Sequence variants of a minibinder against a Vibrio TusC homolog

The target was the protein TusC homolog from Vibrio.

Target sequence: MSQITFVFQTAPHATSSGREGIDALLATSALTDDISVVFLAEGVAHLLSGQDTRAIRTKNYSPMIKLFDLYDIENVYVCQQSLDDLGLNDAEMVIQAKPCTLQELTAMMRASKKIVHF

Starting binder sequence: SKELTGKLEFRLYKDENGENRLELVLKDKNGEELIKLVYKTAGVPSEDDSYETEEVPLERVMKKLSEIYKEHLGDRFEKIFEKARKKLEERQ

Co-folded model of the target and the binder:
């Protein structure tokens, strides 16, 4: 059970919230090991491997997600229902997040001391 | 020398412009703020909320932040990190 859960629920191109969340997550990893990361709804698109993302976004932060392992961010989950709904089960991902049901994710978030959404 | 410790505080709130914020604050044991990072979030609780960690070794935390800064956080963290490092050196 993690004390702090970072939830990524908005699409990476819609706002700057996703980049802010990745920066906050990396900074937090220096301060505590008790972190969980959840990708759900349109937020699962953050995990997509992109070859030409510069034309669409101001910054490509996919390489920052690849570094989660390096900074001991191991509790990374993705909503299976969201992947099904968006047709992304066969998509190439930058990391392998642990697939979870919505029920499992809800239980995990309820057990967290703090939840922050991006 | 003795190992200096501090705490991390997480603050969730809406700012004066209505923006949703997460504040990460590293404090020494006297409550002095060494590092404050402010981020935009997608949503916050209806009331302001905060959480503090247990005591953490400040030297270890500063080393890990320096590594992350070098690779990913760029120049915006450099000034904050330099100020915090100077404060820690003054306390030793």
């Amino acid at each position: 059970m993690s004390q702090i859960t970072f939830v990524f629920q908005t699409a990476p191109h819609a706002t700057s919230s996703g980049r802010e969340g990745i920066d906050a997550l990396l900074a937090t990893s220096a301060l505590t090991d008790d972190i969980s990361v959840v990708f759900l709804a349109e937020g699962v698109a953050h995990l997509l491997s992109g070859q030409d993302t510069r034309a669409i976004r101001t910054k490509n932060y996919s390489p920052m997600i690849k570094l989660f392992d390096l900074y001991d961010i191991e509790n990374v989950y993705v909503c299976q229902q969201s992947l099904d709904d968006l047709g992304l089960n066969d998509a190439e991902m930058v990391i392998q997040a642990k697939p979870c049901t919505l029920q499992e994710l809800t239980a995990m978030m309820r057990a967290s001391k703090k939840i922050v959404h991006f | 020398s003795k190992e200096l410790t501090g705490k991390l505080e997480f603050r969730l709130y809406k700012d004066e412009n209505g923006e949703n914020r997460l504040e990460l604050v590293l404090k020494d044991k006297n409550g002095e703020e060494l590092i404050k990072l402010v981020y935009k979030t997608a949503g916050v609780p209806s009331e302001d909320d905060s959480y503090e960690t247990e005591e953490v070794p400040l030297e270890r935390v500063m080393k890990k932040l320096s590594e992350i800064y070098k690779e990913h956080l760029g120049d915006r963290f450099e000034k904050i990190f330099e100020k915090a490092r100077k404060k820690l050196e003054e306390r030793q």

All structures were modeled rather than measured, so every effect on binding is a prediction.

The first variant, V56N/I68Q/H72Q/L73K, mainly altered the binder's helix, where Ile68, His72 and Leu73 together covered target Asp23, Leu26, Ala30, Leu67 and Tyr71. The predicted outcome was a large loss of binding. No reliable pose emerged, but polar replacements probably suited this largely nonpolar surface poorly.

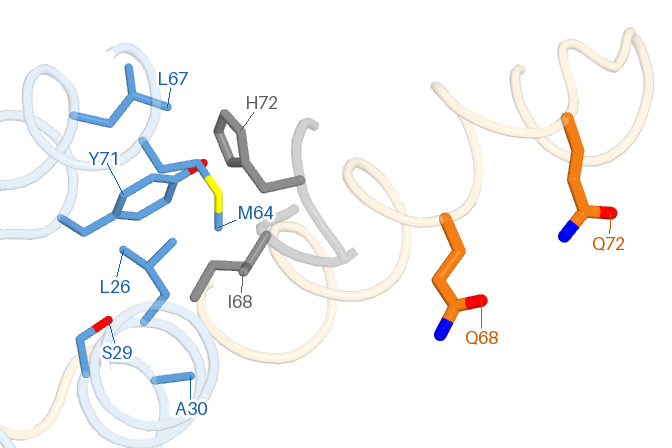
I68Q/H72Q laid onto the earlier pose near target Leu26 and Tyr71, with old side chains gray, new ones orange and target residues blue. These views use one predicted model apiece and draw its polar contacts as dashes; the text counts only contacts that most of the models share.

K40S/T41V/Y51F/I68A replaced residues touching, respectively, target Glu20, Val116 and Phe118, the Ile4 region, and the patch around Leu26. Predicted affinity stood below that of the parent sequence, still the starting design. The pose was too uncertain to reveal a cause.

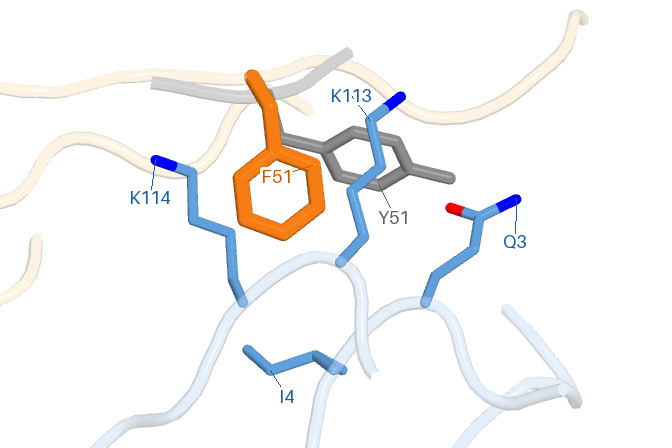
Y51F beside target Gln3, Ile4, Lys113 and Lys114.

F10L/Y39F/Y51F/H72K changed four binder rings, including Phe10 on target Ile4 and Thr28, and His72 on target Tyr71. The prediction: essentially no change in binding. Binder Leu10 kept only target Ile4, and Lys72 met target Met64. Binder Phe39 retained the tyrosine's partners, suggesting that the hydroxyl mattered little.

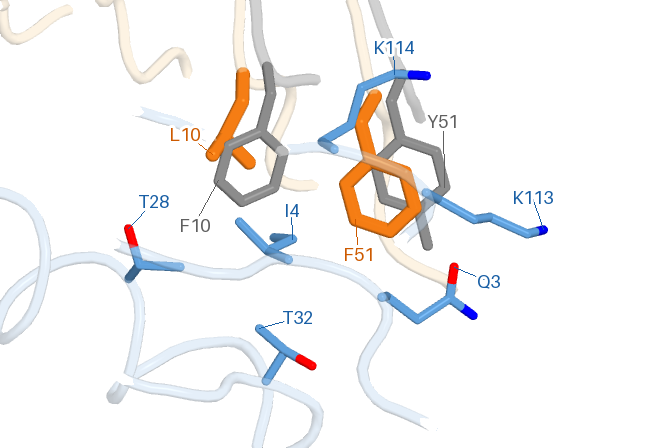
Y51F/F10L near target Ile4, Thr28 and Lys114.

In L8G/F10H/P45S/V61W, binder Leu8 and Val61 had rested on target Leu31, and Phe10 on target Ile4 and Thr28, while Pro45 had no lasting partner. The computed outcome was a gain in binding, and this became the parent sequence. The pose shifted, with His10 meeting target Lys114 and Trp61 covering target Ala30 and Leu31. Binder Ser45 formed a backbone hydrogen bond with target Ile115. Proline lacks a backbone NH, so replacing it may have helped strand pairing, though no mutation was isolated.

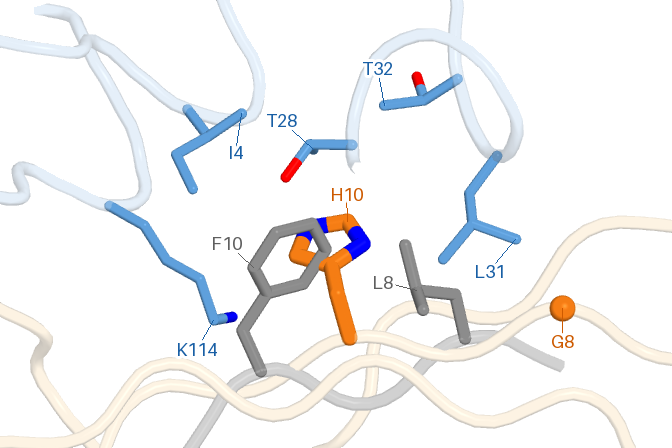
F10H/L8G near target Ile4, Thr28, Leu31 and Lys114.

A42E/E54M/W61V altered Ala42, paired with the backbone of target His117, along with Glu54 and Trp61 near target Leu31. Modeled affinity stood above that of the parent sequence, and all three mutations were carried forward. Glu42 kept the pairing and reached target Ser17, Met54 lay against target Thr32, and Val61 retained target Ala30. The added packing at positions 42 and 54 may have contributed.

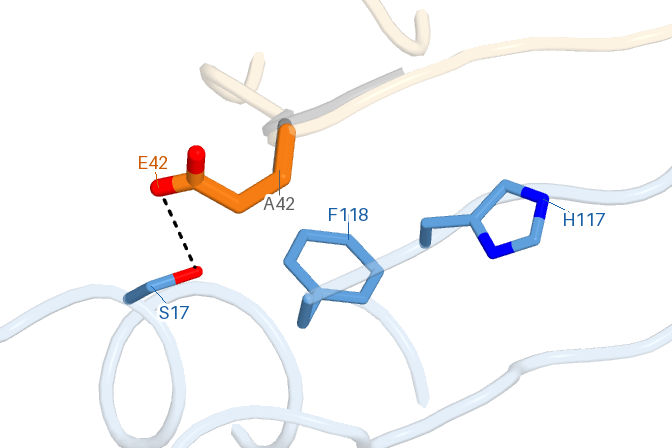
A42E beside target Ser17, His117 and Phe118.

H10E/V25L/E52L replaced His10, which touched target Gln3 and Lys114, and Glu52, which formed salt bridges with target Lys113 and Lys114. The prediction: a much worse binder. The pose moved and none of the new residues held a stable contact. Losing charge pairing with the lysines was one plausible cause.

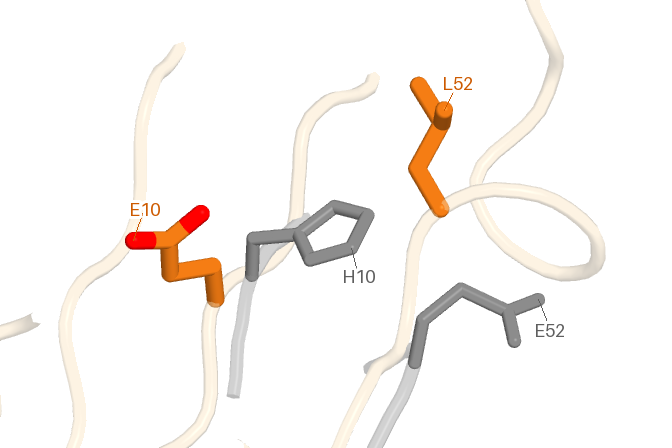
E52L/H10E, with the old binder laid onto the new pose.

L37W/E52W/Y69V exchanged the same glutamate, plus two residues that grazed target Ala27. The expected result was a loss of binding. Binder Trp52 still touched target Gln3 but could not form salt bridges, and Trp37 only brushed target Leu31, so the extra bulk apparently offered little compensation.

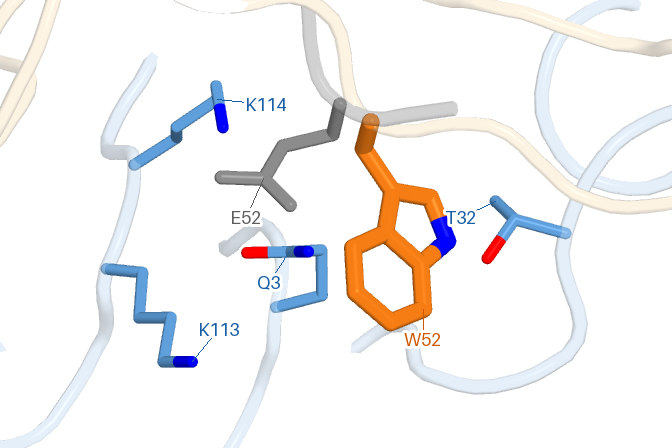
E52W near target Gln3, Lys113 and Lys114.

E9K/L24F/G43Y/I68A involved Leu24, seated on target Ala27, Thr28 and Leu31, and Ile68, on target Leu26 and Tyr71. Predicted affinity fell below that of the parent sequence. Binder Tyr43 preserved the glycine's backbone bond to target His117, but Phe24 lost target Thr28 and Ala68 lost target Leu26. Alanine may have been too short here, although it was never tested alone.

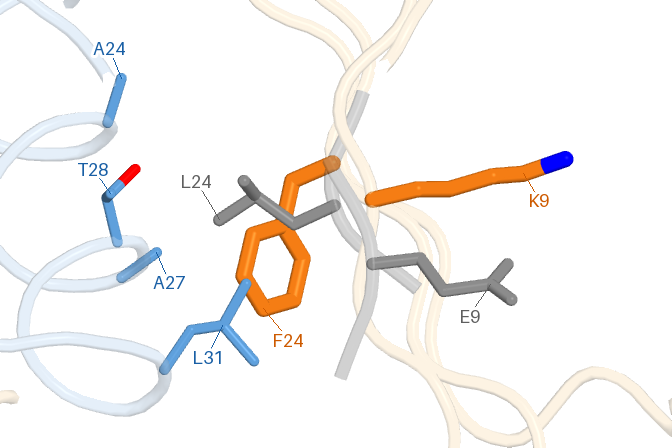
L24F/E9K near target Ala27, Thr28 and Leu31.

H10I/Y39F/I68V changed His10, on target Gln3 and Lys114, binder Tyr39, on target Glu20, Asp23 and Ala24, and again binder Ile68. The model's verdict: about the same binding, so the parent sequence stayed. Binder Ile10 made only glancing contacts, while Phe39 and Val68 kept their predecessors' partners, with Phe39 adding target Ala27. Those two conservative changes seemingly preserved enough packing.

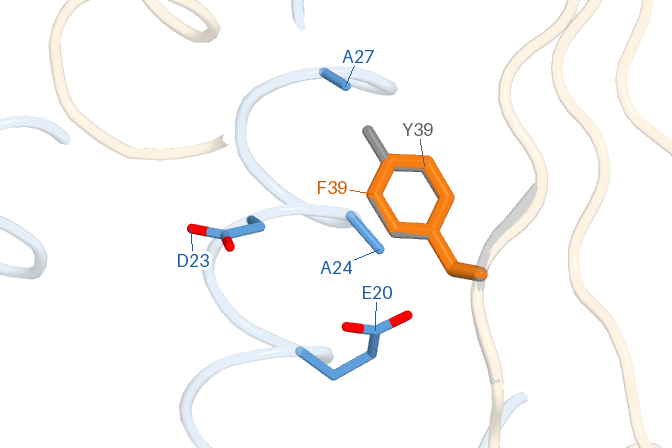
Y39F beside target Glu20, Asp23, Ala24 and Ala27.

H10F alone replaced the histidine lying against target Gln3 and Lys114. The predicted outcome was a gain in binding, making this the parent sequence. Binder Phe10, the residue present at the start, now contacted target Ile4, Phe6, Thr28 and Lys114. This gain belonged to one mutation, probably because a nonpolar ring filled the hydrophobic site better than the smaller, polar histidine.

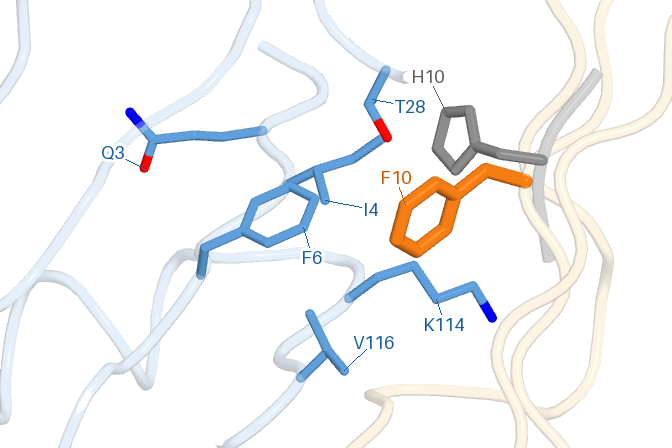
H10F among target Ile4, Phe6, Thr28 and Lys114.

In L22I/E42T/E47Y/Y69R, Leu22 had touched target Phe6 and Val116, Glu42 had hydrogen-bonded to target Ser17, and Glu47 had paired with the backbone of target Lys113. Computed affinity stood below that of the parent sequence. Ile22 traded target Phe6 for Phe118, Thr42 held target His117 but lost Ser17, and binder Tyr47 disengaged. A looser hold along the target's strand may have been responsible.

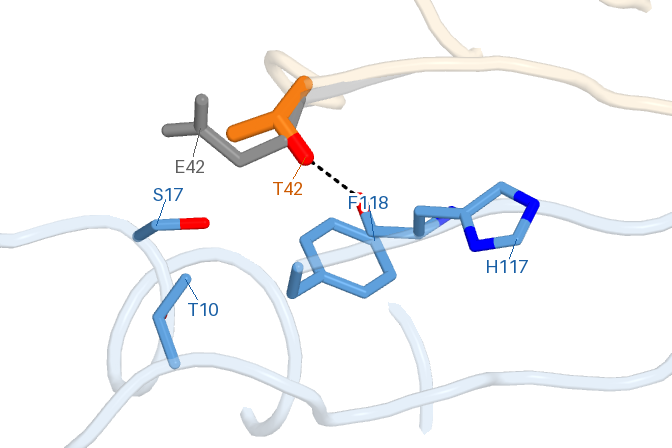
E42T near target Ser17, His117 and Phe118.

F10W/L37F/S45Y/E52Q altered Phe10 in its hydrophobic site, Ser45 on target Ile115, and Glu52 against target Lys113 and Lys114. The modeled outcome was a loss of binding. Yet Trp10 added target Val116 and a hydrogen bond to target Thr28, and binder Tyr45 stayed paired. The cost may have lain elsewhere, since binder Tyr39 and Arg76 both lost contact with target Glu20.

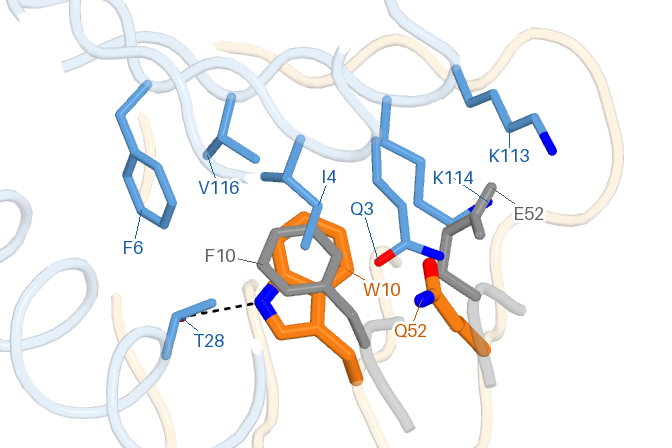
F10W/E52Q near target Gln3, Phe6, Thr28 and Lys114.

E9M/Y39D/I68L/Y69N included Tyr39, lying across target Glu20, Asp23 and Ala24, and Ile68, on target Leu26 and Tyr71. Predicted affinity stood far below that of the parent sequence. Leu68 exchanged target Tyr71 for Ala27, while Asp39 lost the ring's packing and put a negative charge beside target Asp23. Repulsion between the acids likely contributed.

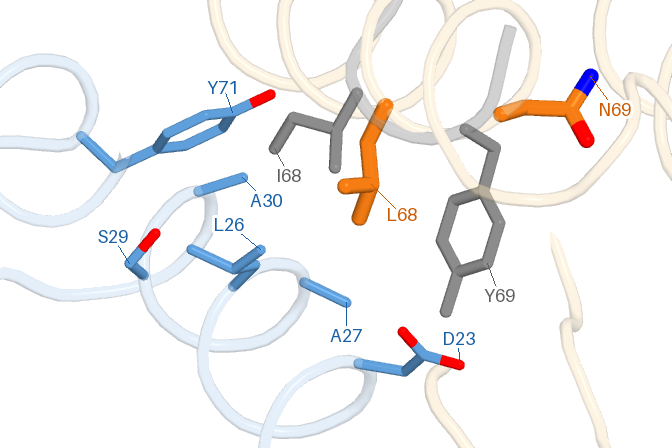
I68L/Y69N near target Asp23, Leu26, Ala27 and Tyr71.

G43H/S45E/E52N changed Gly43 and Ser45, whose backbones paired with target His117 and Ile115, and Glu52 beside the target lysines. The prediction: a far weaker binder. With no dependable pose to inspect, disturbed strand pairing remained only a possibility.

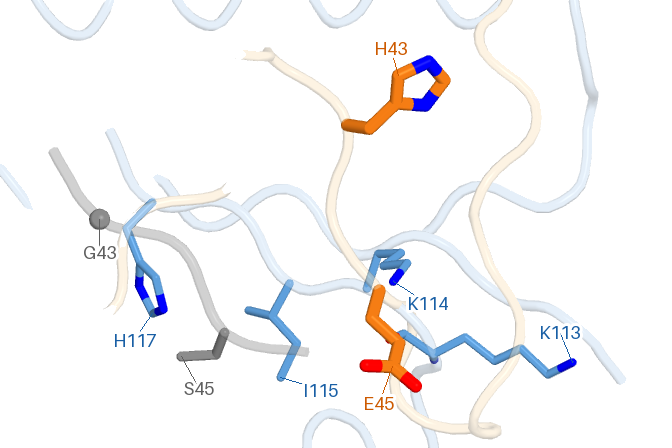
G43H/S45E laid onto the earlier pose near target Ile115 and His117.

K64N changed a single helix residue that lay against target Ala30 and Tyr71. The computed outcome was a loss of binding. Asn64 kept only target Tyr71, and binder Phe10 and His72 lost target Phe6 and Tyr71, respectively. Lysine's long hydrocarbon stem probably supplied packing that asparagine could not.

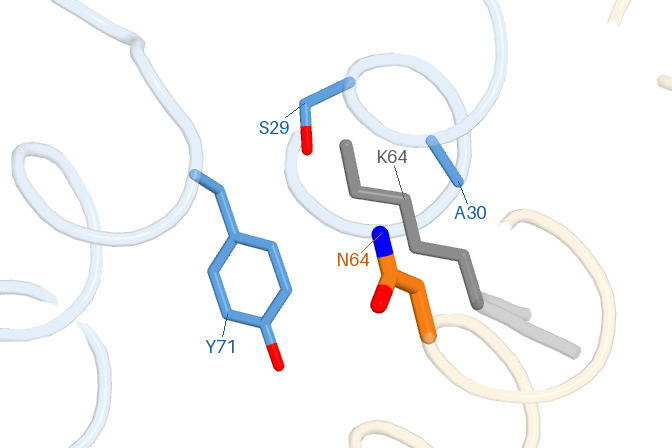
K64N beside target Ser29, Ala30 and Tyr71.

In G8A/Y39F/T41V/M54K, binder Thr41 had rested on target Val116 and Phe118, and binder Met54 on target Leu31 and Thr32. Modeled affinity stood far below that of the parent sequence. Binder Ala8 settled against target Leu31 and Phe39 again added target Ala27, but Val41 lost target Val116, and Lys54 swapped its packing for a salt bridge with target Asp33. Binder Phe10 also left target Ile4 and Phe6 for Leu31 and Thr32, so disrupted hydrophobic packing may have outweighed the new contacts.

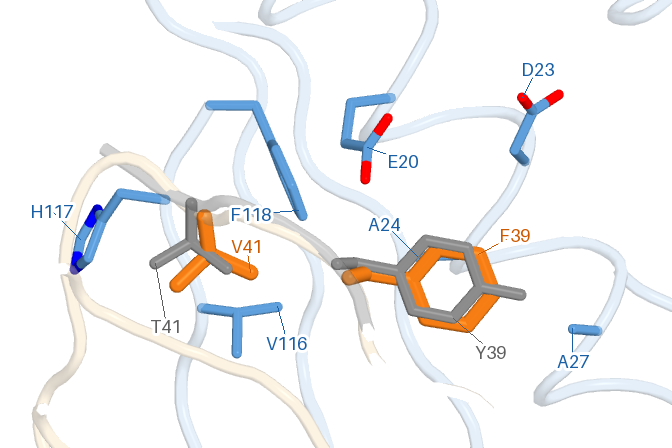
Y39F/T41V near target Asp23, Ala27, Val116 and Phe118.

E47I/V56A/E71R replaced Glu47, backbone-bonded to target Lys113, and two residues that skimmed target Leu31 and Tyr71. The expectation: a worse binder. Binder Ile47 and Ala56 had no lasting contacts, and Arg71 remained peripheral. As with tyrosine earlier, a less polar residue at position 47 may have reshaped the binder's loop.

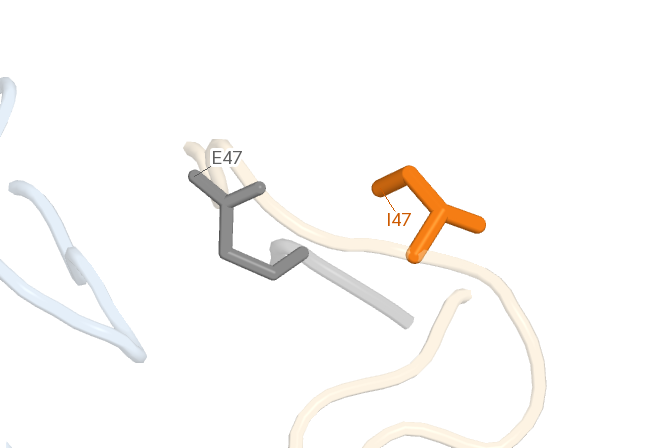
E47I, with the old binder laid onto the new pose.

G8L/F10I/E52D altered binder Gly8 at the edge of target Leu31, Phe10 in its hydrophobic site, and Glu52 against the target lysines. The predicted outcome was a large loss of binding. Binder Leu8 reached target Leu31 and Thr32, and Asp52 formed a salt bridge with target Lys114, but Ile10 lost target Ile4, Phe6 and Thr28. Vacating that site probably contributed, though isoleucine had been tolerated in place of histidine, so the other mutations may have shared the cost.

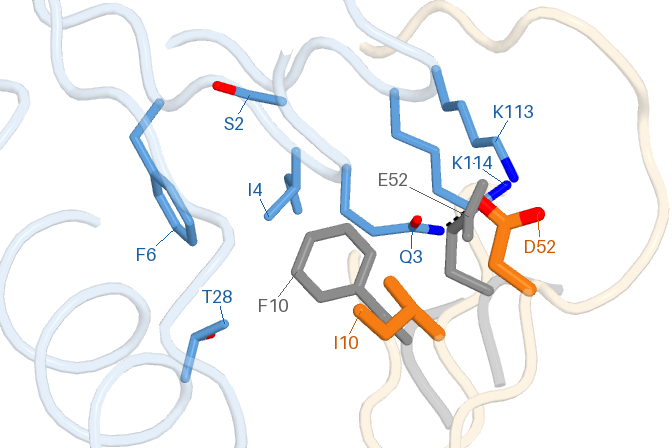
F10I/E52D near target Gln3, Ile4, Phe6, Thr28 and Lys114.

The best design overall was the H10F variant, predicted to bind far better than the start. With Phe10 and Val61 restored, its net mutations were L8G/A42E/P45S/E54M.

Final binder sequence: SKELTGKGEFRLYKDENGENRLELVLKDKNGEELIKLVYKTEGVSSEDDSYETMEVPLERVMKKLSEIYKEHLGDRFEKIFEKARKKLEERQ

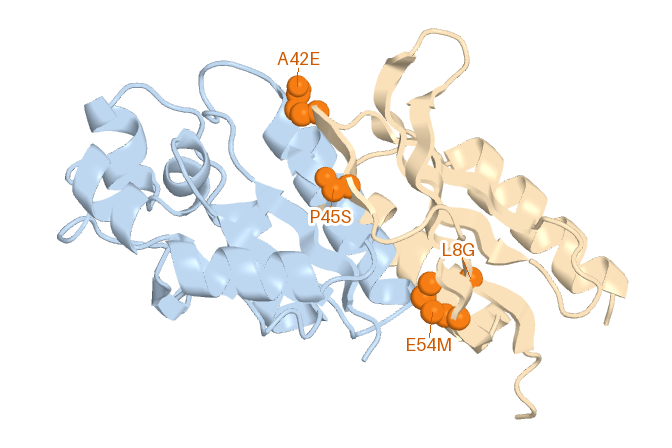
The final complex, with the target pale blue, the binder pale orange and side chains that differ from the start as orange spheres.

The predictions favored a binder that paired its backbone with target Lys113, Ile115 and His117 through positions 42, 43, 45 and 47, with serine rather than proline at 45. They also favored phenylalanine at 10 against target Ile4 and Phe6, nonpolar side chains at 12, 22, 24 and 54, and an aromatic ring at 39. On the binder's helix, the long Lys64 and a branched, nonpolar residue at 68 covered the patch around target Leu26, Ala30 and Tyr71. Charges were complementary, with binder Glu52 near the target lysines and binder Arg76 on target Glu20 and Asp23. Only the preferences at 10 and 64 rested on single mutations. Combined variants argued against an acid at 39, polar or very small residues at 68, lysine at 54, hydrophobic residues at 47 and 52, and bulky side chains at 43 and 45.